# Reading an antibody interface on a PIN domain

## The target and its site

The target is a PIN domain-containing protein from Candidatus Uhrbacteria, and the sequence shown may be only one domain of it. PIN domains are best known as nucleases that cut RNA.

Target sequence: MPNTSPEKKRILIDSSVIIAGLLSPSGGSAKVLNACREGGVFCYLSPAIRNEVVRNLPANQPSLKEQFERYASSCQTAEVKDEELNEFVGIVDEKDIHVIIAARNAGADVIVSLNRKHLLDNMRIRNVIHVRIITPKTLIREIAL

The binder is an antibody Fv with a heavy chain (HC) and a light chain (LC). Each chain is numbered sequentially from its first residue.

Starting binder, HC then LC: VH: QVQLVQSGAEVKKPGSSVKVSCKASGGTSSGGLISWVRQAPGQGLEWMGWINQKFGVTNYAQKFQGRVIITADESSNTAYMELNSLKSEDTAVYYCAKLLISFVYSDYSNFIRRTYIWGQGTMVTVSS VL: DIVLTQTPLSLPVSLGDQASISCRSSQSVLDDDGDNYIHWYLQKPGQSPKLLIYKTSNRASGVPDRFSGSGSGTDFTLKISRVEAEDLGVYFCSQLTSRFQMTFGAGTKLELK

Modelled complex:
Amino acid sequence: MPNTSPEKKRILIDSSVIIAGLLSPSGGSAKVLNACREGGVFCYLSPAIRNEVVRNLPANQPSLKEQFERYASSCQTAEVKDEELNEFVGIVDEKDIHVIIAARNAGADVIVSLNRKHLLDNMRIRNVIHVRIITPKTLIREIAL
Amino acid sequence: QVQLVQSGAEVKKPGSSVKVSCKASGGTSSGGLISWVRQAPGQGLEWMGWINQKFGVTNYAQKFQGRVIITADESSNTAYMELNSLKSEDTAVYYCAKLLISFVYSDYSNFIRRTYIWGQGTMVTVSS
Amino acid sequence: DIVLTQTPLSLPVSLGDQASISCRSSQSVLDDDGDNYIHWYLQKPGQSPKLLIYKTSNRASGVPDRFSGSGSGTDFTLKISRVEAEDLGVYFCSQLTSRFQMTFGAGTKLELK
Repeated sequence: MPNTSPEKKRILIDSSVIIAGLLSPSGGSAKVLNACREGGVFCYLSPAIRNEVVRNLPANQPSLKEQFERYASSCQTAEVKDEELNEFVGIVDEKDIHVIIAARNAGADVIVSLNRKHLLDNMRIRNVIHVRIITPKTLIREIAL
Repeated sequence: QVQLVQSGAEVKKPGSSVKVSCKASGGTSSGGLISWVRQAPGQGLEWMGWINQKFGVTNYAQKFQGRVIITADESSNTAYMELNSLKSEDTAVYYCAKLLISFVYSDYSNFIRRTYIWGQGTMVTVSS
Repeated sequence: DIVLTQTPLSLPVSLGDQASISCRSSQSVLDDDGDNYIHWYLQKPGQSPKLLIYKTSNRASGVPDRFSGSGSGTDFTLKISRVEAEDLGVYFCSQLTSRFQMTFGAGTKLELK
């Protein structure tokens, strides 16, 4: 079997997974973050996701912000324009529209999330976009981490 | 800077249909959610339904389900509301309203700002 | 089926008065993230409605700070700290679901004594 390298997955990781991975370094979310840092996948971060992470990290654990910055340095930027947000009003919860747009603009294969109600279980999203929304557990299985 | 311009007033007979247009102009947004709201003379506001202009997804108020059809033509930035089987109690001013959102990142906060842009209204009179 | 009940239906004022308008919801308007989806509109004579307050207390763009909204549970209030002539008209409370369905109260007419 020729060992031609398969294309690395392009992934966008939402704030739920980043925060979980920083708070629980031995868990599945942390394995996904480590794959980003080690170059096993191509990882994307938008300014909005960055702001969500920083806002929700515990203030009494400043080392988590340093850890986040190291993870962020391994990511490419996915930009979101305000006019793009309006495409998904009524389809996606307005607080989460930016995740969908960032993934589209990054050309991501998957969004990795723990947000069941608004993202993972939202069947209307599947009717209007191509990007898959999966859990860290599913990603780990798919890329044999 | 986005403006909504609606089609002109109409006089209809009971049992007929009316189709009101709502054209967006100005600004840079081609997507978004258009809602239709009516107001009978001397009465309050009554939501009829909305459409997401980009994907054509609709949501109708239960009272109007089966009588209202909301459509959009993204290429012309125009939404339409068609109300069938008109009765005299359907006499009202019909408004379209566009919801625009923006997301602000600049201070580590997730602000969602909403702007509602309303059309000028279309009087529909249903009389024998 | 959410019903919004506004009180009073008519509110006579003098310019410079403080005004207060109440909106009671028949059931909770709380979304999944703890936000109350109550909005306030002003409709001046011969004009379309204009959004003043969204999600209970957030002023829409360009709305003066003399307008404030508050409330929780099923009871919500719009206050105007000093009524000006351009504030006269009919005020509607509205509920917007997470699916953007709208329900309106019957309105409160703010008018000169």

The site runs over several target helices and the loops beside them. A greasy centre (L85, V89, I91) lies beside acidic residues (D82, E83, E87, E94), with basic ones (R55, K65, K95, K117) further out. HC covers the centre, while LC acids face K95 and K117.

Every structure and outcome here is a prediction model's opinion of the interface, not a laboratory measurement. The incumbent is the best design so far. A change is kept only when its design is predicted to beat the incumbent; otherwise the next design starts from the same incumbent.

## The HC centre and the LC acids

With respect to the target, is the HC L33W, LC D33N variant predicted to improve on the incumbent? HC L33 packs on target V89. LC D33 forms a salt bridge with K95 but also sits near D93, a like charge.

No, the two are predicted to be roughly equal, and the incumbent stays. HC W33 still packs on V89, and LC N33 rests against K95 without a charge. Losing the attraction to K95 may be offset by losing the repulsion from D93.

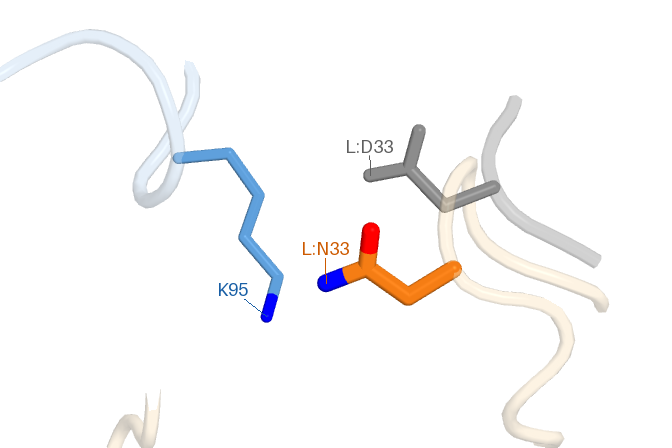
LC D33N beside target K95, with the old side chain in gray, the new one in orange and the target residue in blue; the old binder is laid onto the new pose. Each close-up shows one of several predicted models, with close polar atoms joined by dashes; some don't hold up in repeat predictions, and the text doesn't count them.

Is the HC S29R, N52D, F103L variant a stronger binder than the incumbent? S29 barely reaches E83 and N86. N52 hydrogen-bonds to the backbone of E87 and V89 and packs on I91. F103 packs on A48, L85 and H98, while its backbone hydrogen-bonds to D82.

No, it is predicted to be far weaker, and the incumbent stays. R29 gains salt bridges with E84 and E87, and L103 keeps the D82 bond and the packing on L85 and H98. D52 keeps only I91. A negative charge near E87 is a plausible culprit, though the three changes are not separated.

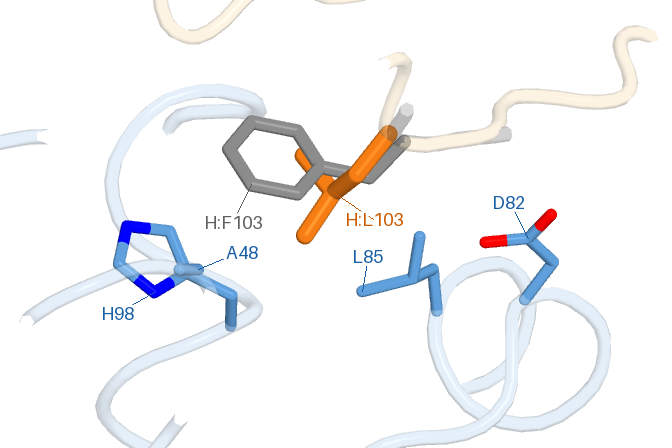
HC F103L with target residues A48, D82, L85 and H98.

Would HC G32D, F55S and V57F together compromise the hold on the target? G32 shares a backbone-to-backbone hydrogen bond with N86, F55 packs on F88 and V128, and V57 packs on I91.

Yes, the hold is predicted to suffer badly, so the incumbent stays. F57 reaches both I91 and R124, but D32 loses the N86 bond and S55 barely meets E87 and I91. Small, polar serine probably cannot replace phenylalanine's greasy contact, though D32 may share the blame.

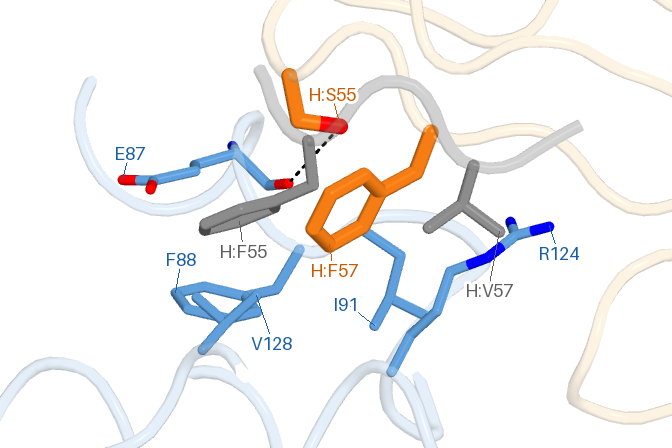
HC F55S and V57F with target residues E87, F88, I91, R124 and V128.

## The acidic rim

With respect to the target, is the HC K54E, S102R, R114E variant predicted to be an improvement? K54 packs on E87, S102 packs on D82, and R114 forms a salt bridge with E94.

No, it is predicted to come out about even, and the incumbent stays. R102 gains a salt bridge with D82, while E54 and E114 now place like charges near E87 and E94. The new attraction may pay for the new repulsions.

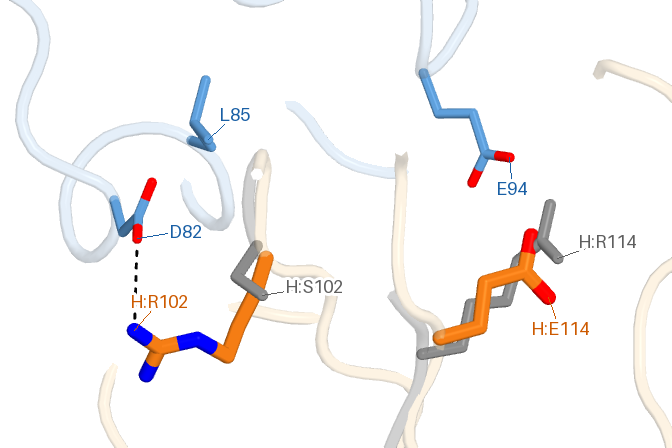
HC S102R and R114E with target residues D82, L85 and E94.

Is the HC G31S, S102I variant a stronger binder than the incumbent? G31 barely touches N86, and S102 packs on D82.

No, the prediction is equivalence, and the incumbent stays. S31 now packs on E87, whereas I102 hardly meets D82, an acid that offers little to a greasy side chain. These small exchanges may cancel.

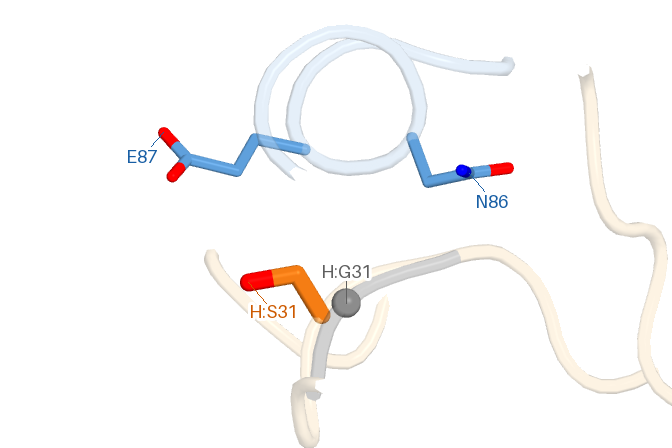
HC G31S with target residues N86 and E87.

Would HC T28S and K54F likely compromise the hold? T28 barely touches E83, and K54 packs on E87 with no salt bridge modelled.

Unlikely; the hold is predicted to stay about the same, and the incumbent remains. S28 is as peripheral as T28, and F54 still packs on E87. Since the lysine makes no modelled salt bridge, losing its charge may cost little.

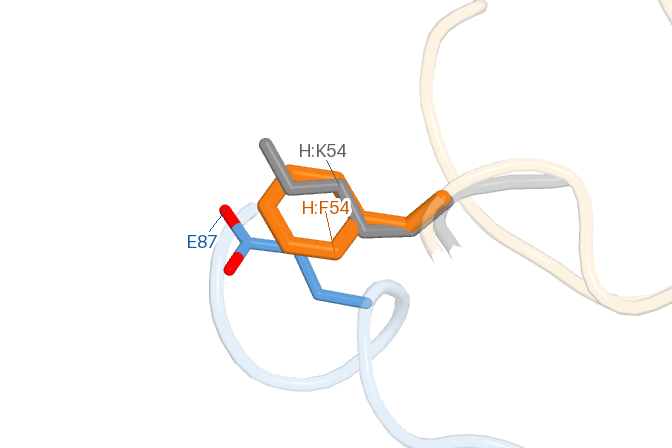
HC K54F with target residue E87.

With respect to the target, is the HC G32S, I112R variant predicted to beat the incumbent? G32 makes its backbone bond with N86, and I112 packs on E94 and K95.

No, the two are predicted to be roughly equal, and the incumbent stays. S32 barely touches N86, and R112 holds no steady contact, perhaps because its positive charge is unwelcome near K95. Elsewhere W50 gains R124 and F55 gains I91, which may make up the loss.

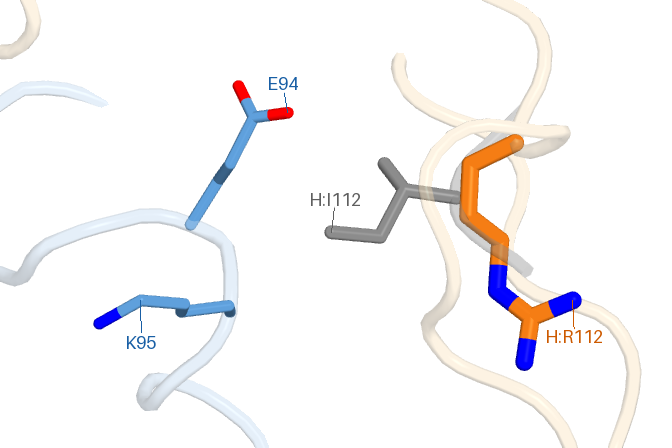
HC I112R with target residues E94 and K95.

Is the HC S29H, G31Y variant a stronger binder? S29 and G31 both sit at the edge, S29 grazing E83 and N86, G31 grazing N86.

No, it is predicted to be equivalent, and the incumbent stays. H29 finds no steady partner, while Y31 packs on N86 and E87. The contacts do not explain why this added packing brings no gain.

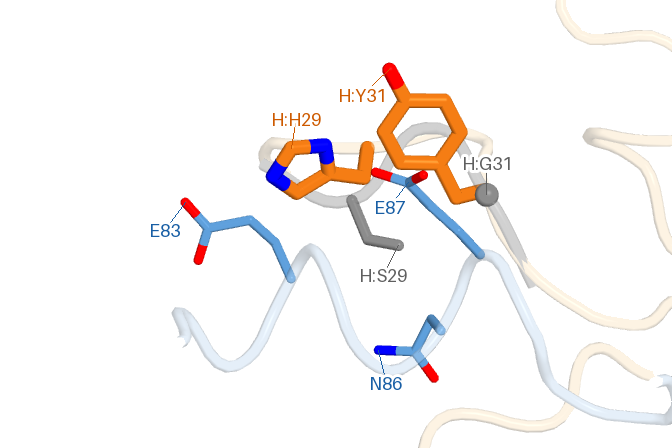
HC G31Y and S29H with target residues E83, N86 and E87.

## Around E94 and along CDR-H3

Would HC N110S and LC F100W likely compromise the hold? HC N110 only grazes A48, N51, E52 and R55, while LC F100 packs on V89 and G90.

Unlikely; the hold is predicted to be unchanged, and the incumbent stays. HC S110 hydrogen-bonds to R55, and LC W100 keeps its old contacts and adds E94. Why these extras earn nothing is not clear from the contacts.

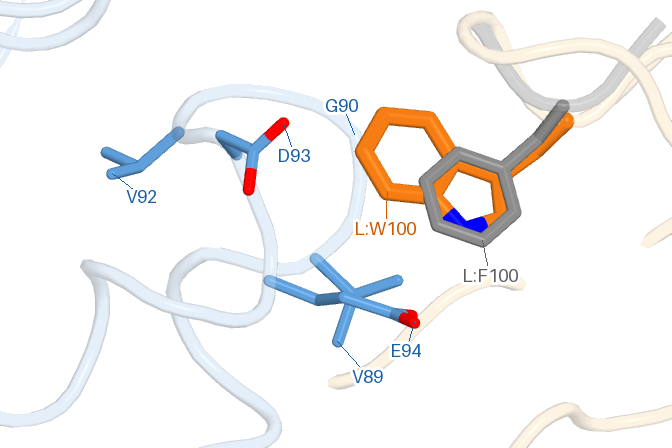
LC F100W with target residues V89, G90, V92, D93 and E94.

With respect to the target, is the HC N52R, F103I, N110Y variant predicted to be an improvement? N52 bonds to the backbone of E87 and V89, F103 packs on A48, L85 and H98, and N110 makes only glancing contacts.

No, it is predicted to be a step backward, and the incumbent stays. Y110 packs on A48 and E52 and hydrogen-bonds to E52 and H98. I103 keeps L85 and the backbone bond to D82. R52 bonds to the backbone of G90 instead, and nearby L33, W50 and F55 lose contacts with V89, G90 and F88. The bulk of arginine may disturb them.

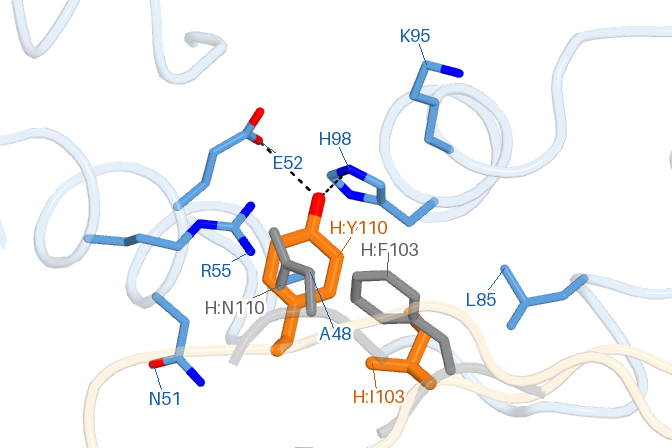
HC N110Y and F103I with target residues A48, N51, E52, R55, L85, K95 and H98.

Is the HC G31S, LC D32N variant a stronger binder? HC G31 barely touches N86, while LC D32 packs on K117 and forms a salt bridge with it.

No, it is predicted to be equivalent, and the incumbent stays. HC S31 packs on N86 and E87. LC N32, having no charge, loses the K117 salt bridge and barely touches K95. That bridge may be dispensable, or S31 may compensate.

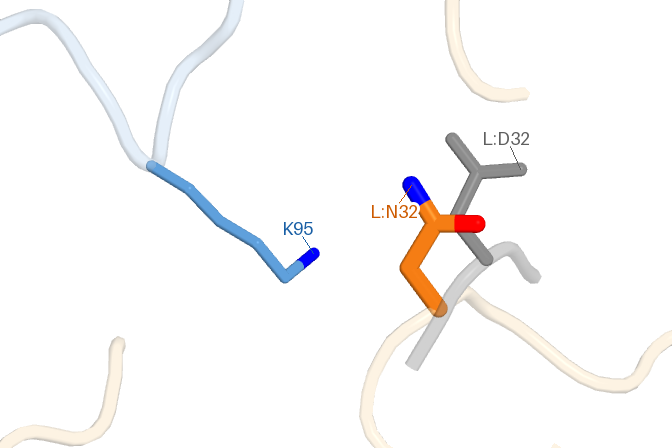
LC D32N with target residue K95, the old binder laid onto the new pose.

Would HC R114Y and LC F100Y likely compromise the hold? HC R114 has its salt bridge with E94, and LC F100 packs on V89 and G90.

Unlikely; the hold is predicted to tighten, and this design becomes the incumbent. HC Y114 and LC Y100 both pack on E94 and hydrogen-bond to it. Tyrosine offers a ring and a polar hydroxyl together, which probably suits this mixed spot, but the two changes share the credit.

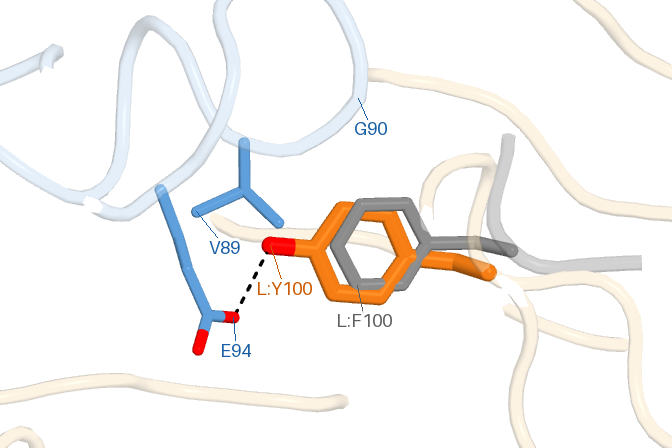
LC F100Y with target residues V89, G90 and E94.

With respect to the target, is the HC L33S, L100I, LC Y100F variant predicted to improve on this new incumbent? HC L33 packs on V89, HC L100 packs on N86, and LC Y100 packs on V89, G90 and E94 and hydrogen-bonds to E94.

No, it is predicted to be a step backward, and the incumbent stays. HC S33 still meets V89, and HC I100 barely touches N86. LC F100 packs on G90 and R124 but, lacking the hydroxyl, loses its bond to E94. That loss may contribute, as may the smaller S33.

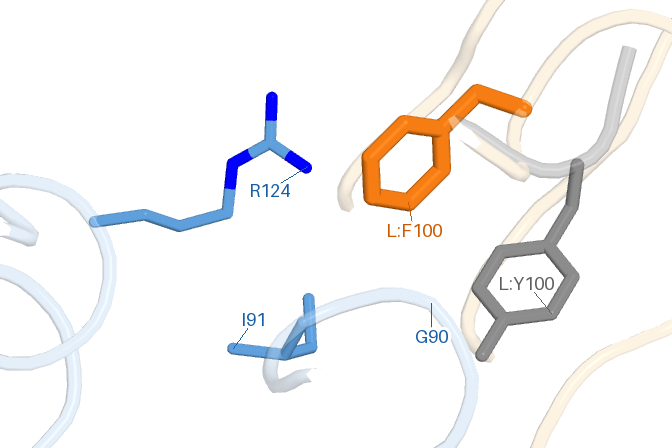
LC Y100F with target residues G90, I91 and R124, the old binder laid onto the new pose.

## The CDR-H3 tip

Is the HC F103L, N110Y variant a stronger binder than the incumbent? F103 packs on A48, L85 and H98, with its backbone bonded to D82. In this incumbent, N110 packs on A48 and hydrogen-bonds to its backbone and to N51.

Yes, it is predicted to be stronger, and it becomes the incumbent. L103 keeps L85 and the D82 bond. Y110 packs on A48 and E52 and hydrogen-bonds to E52 and H98. The larger, partly polar tyrosine probably makes better use of this mixed surface, though the pair is not separated.

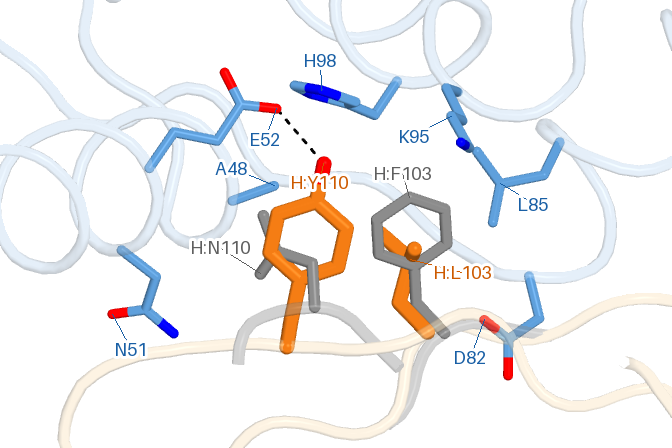
HC N110Y and F103L with target residues A48, N51, E52, D82, L85, K95 and H98.

Would HC Y108D, S109D and R113K likely compromise the hold? Y108 packs on V54. S109 hydrogen-bonds to R55, and its backbone bonds to N51. R113 has no steady contact.

Unlikely; the hold is predicted to tighten, and this design becomes the incumbent. D108 still packs on V54 and adds a salt bridge with K65. D109 keeps the N51 bond and gains a salt bridge with R55. Opposite charges probably help, while K113 touches nothing steadily, as before.

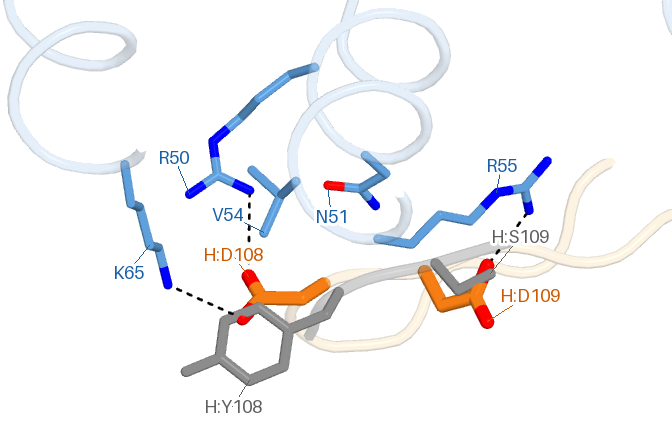
HC Y108D and S109D with target residues R50, N51, V54, R55 and K65.

## The incumbent at the close

The last incumbent is the best design overall, predicted to be far better than the starting binder. It carries HC F103L, Y108D, S109D, N110Y, R113K and R114Y, plus LC F100Y.

Best design, HC then LC: VH: QVQLVQSGAEVKKPGSSVKVSCKASGGTSSGGLISWVRQAPGQGLEWMGWINQKFGVTNYAQKFQGRVIITADESSNTAYMELNSLKSEDTAVYYCAKLLISLVYSDDDYFIKYTYIWGQGTMVTVSS VL: DIVLTQTPLSLPVSLGDQASISCRSSQSVLDDDGDNYIHWYLQKPGQSPKLLIYKTSNRASGVPDRFSGSGSGTDFTLKISRVEAEDLGVYFCSQLTSRYQMTFGAGTKLELK

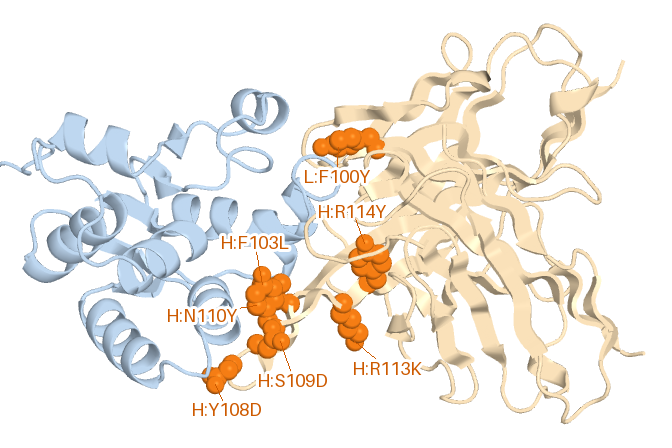
The whole final complex, target in pale blue and binder in pale orange, with the side chains that differ from the start shown as orange spheres.

## What this target wants from a binder

The predictions favor a greasy HC centre. L33, F55, V57 and I101 cover V89, F88, V128, I91 and L85. Position 55 seems to want a large, greasy side chain, since serine appears there only in a design that falls far behind. Position 33 tolerates tryptophan, while serine is doubtful.

HC N52 is best left neutral and polar: aspartate and arginine there each belong to a losing group, though neither is tested alone. At the CDR-H3 tip, acids at 108 and 109 suit K65 and R55. Y110 suits the A48, E52 and H98 surface, but it appears in both a winning and a losing group, so its neighbours matter. L103 has the same mixed history.

Near E94, tyrosine at HC 114 is favored. LC Y100 is favored too, less certainly, because in the final pose it packs on R124 instead. The LC acids match K95 and K117, yet neutralizing D33 or D32 comes out even, so no single one looks essential.

The rim at HC 28, 29, 31 and 54 is mostly forgiving, and extra contacts there bring no clear gain. What to avoid is trading F55 for something small and polar, or putting a charge at position 52.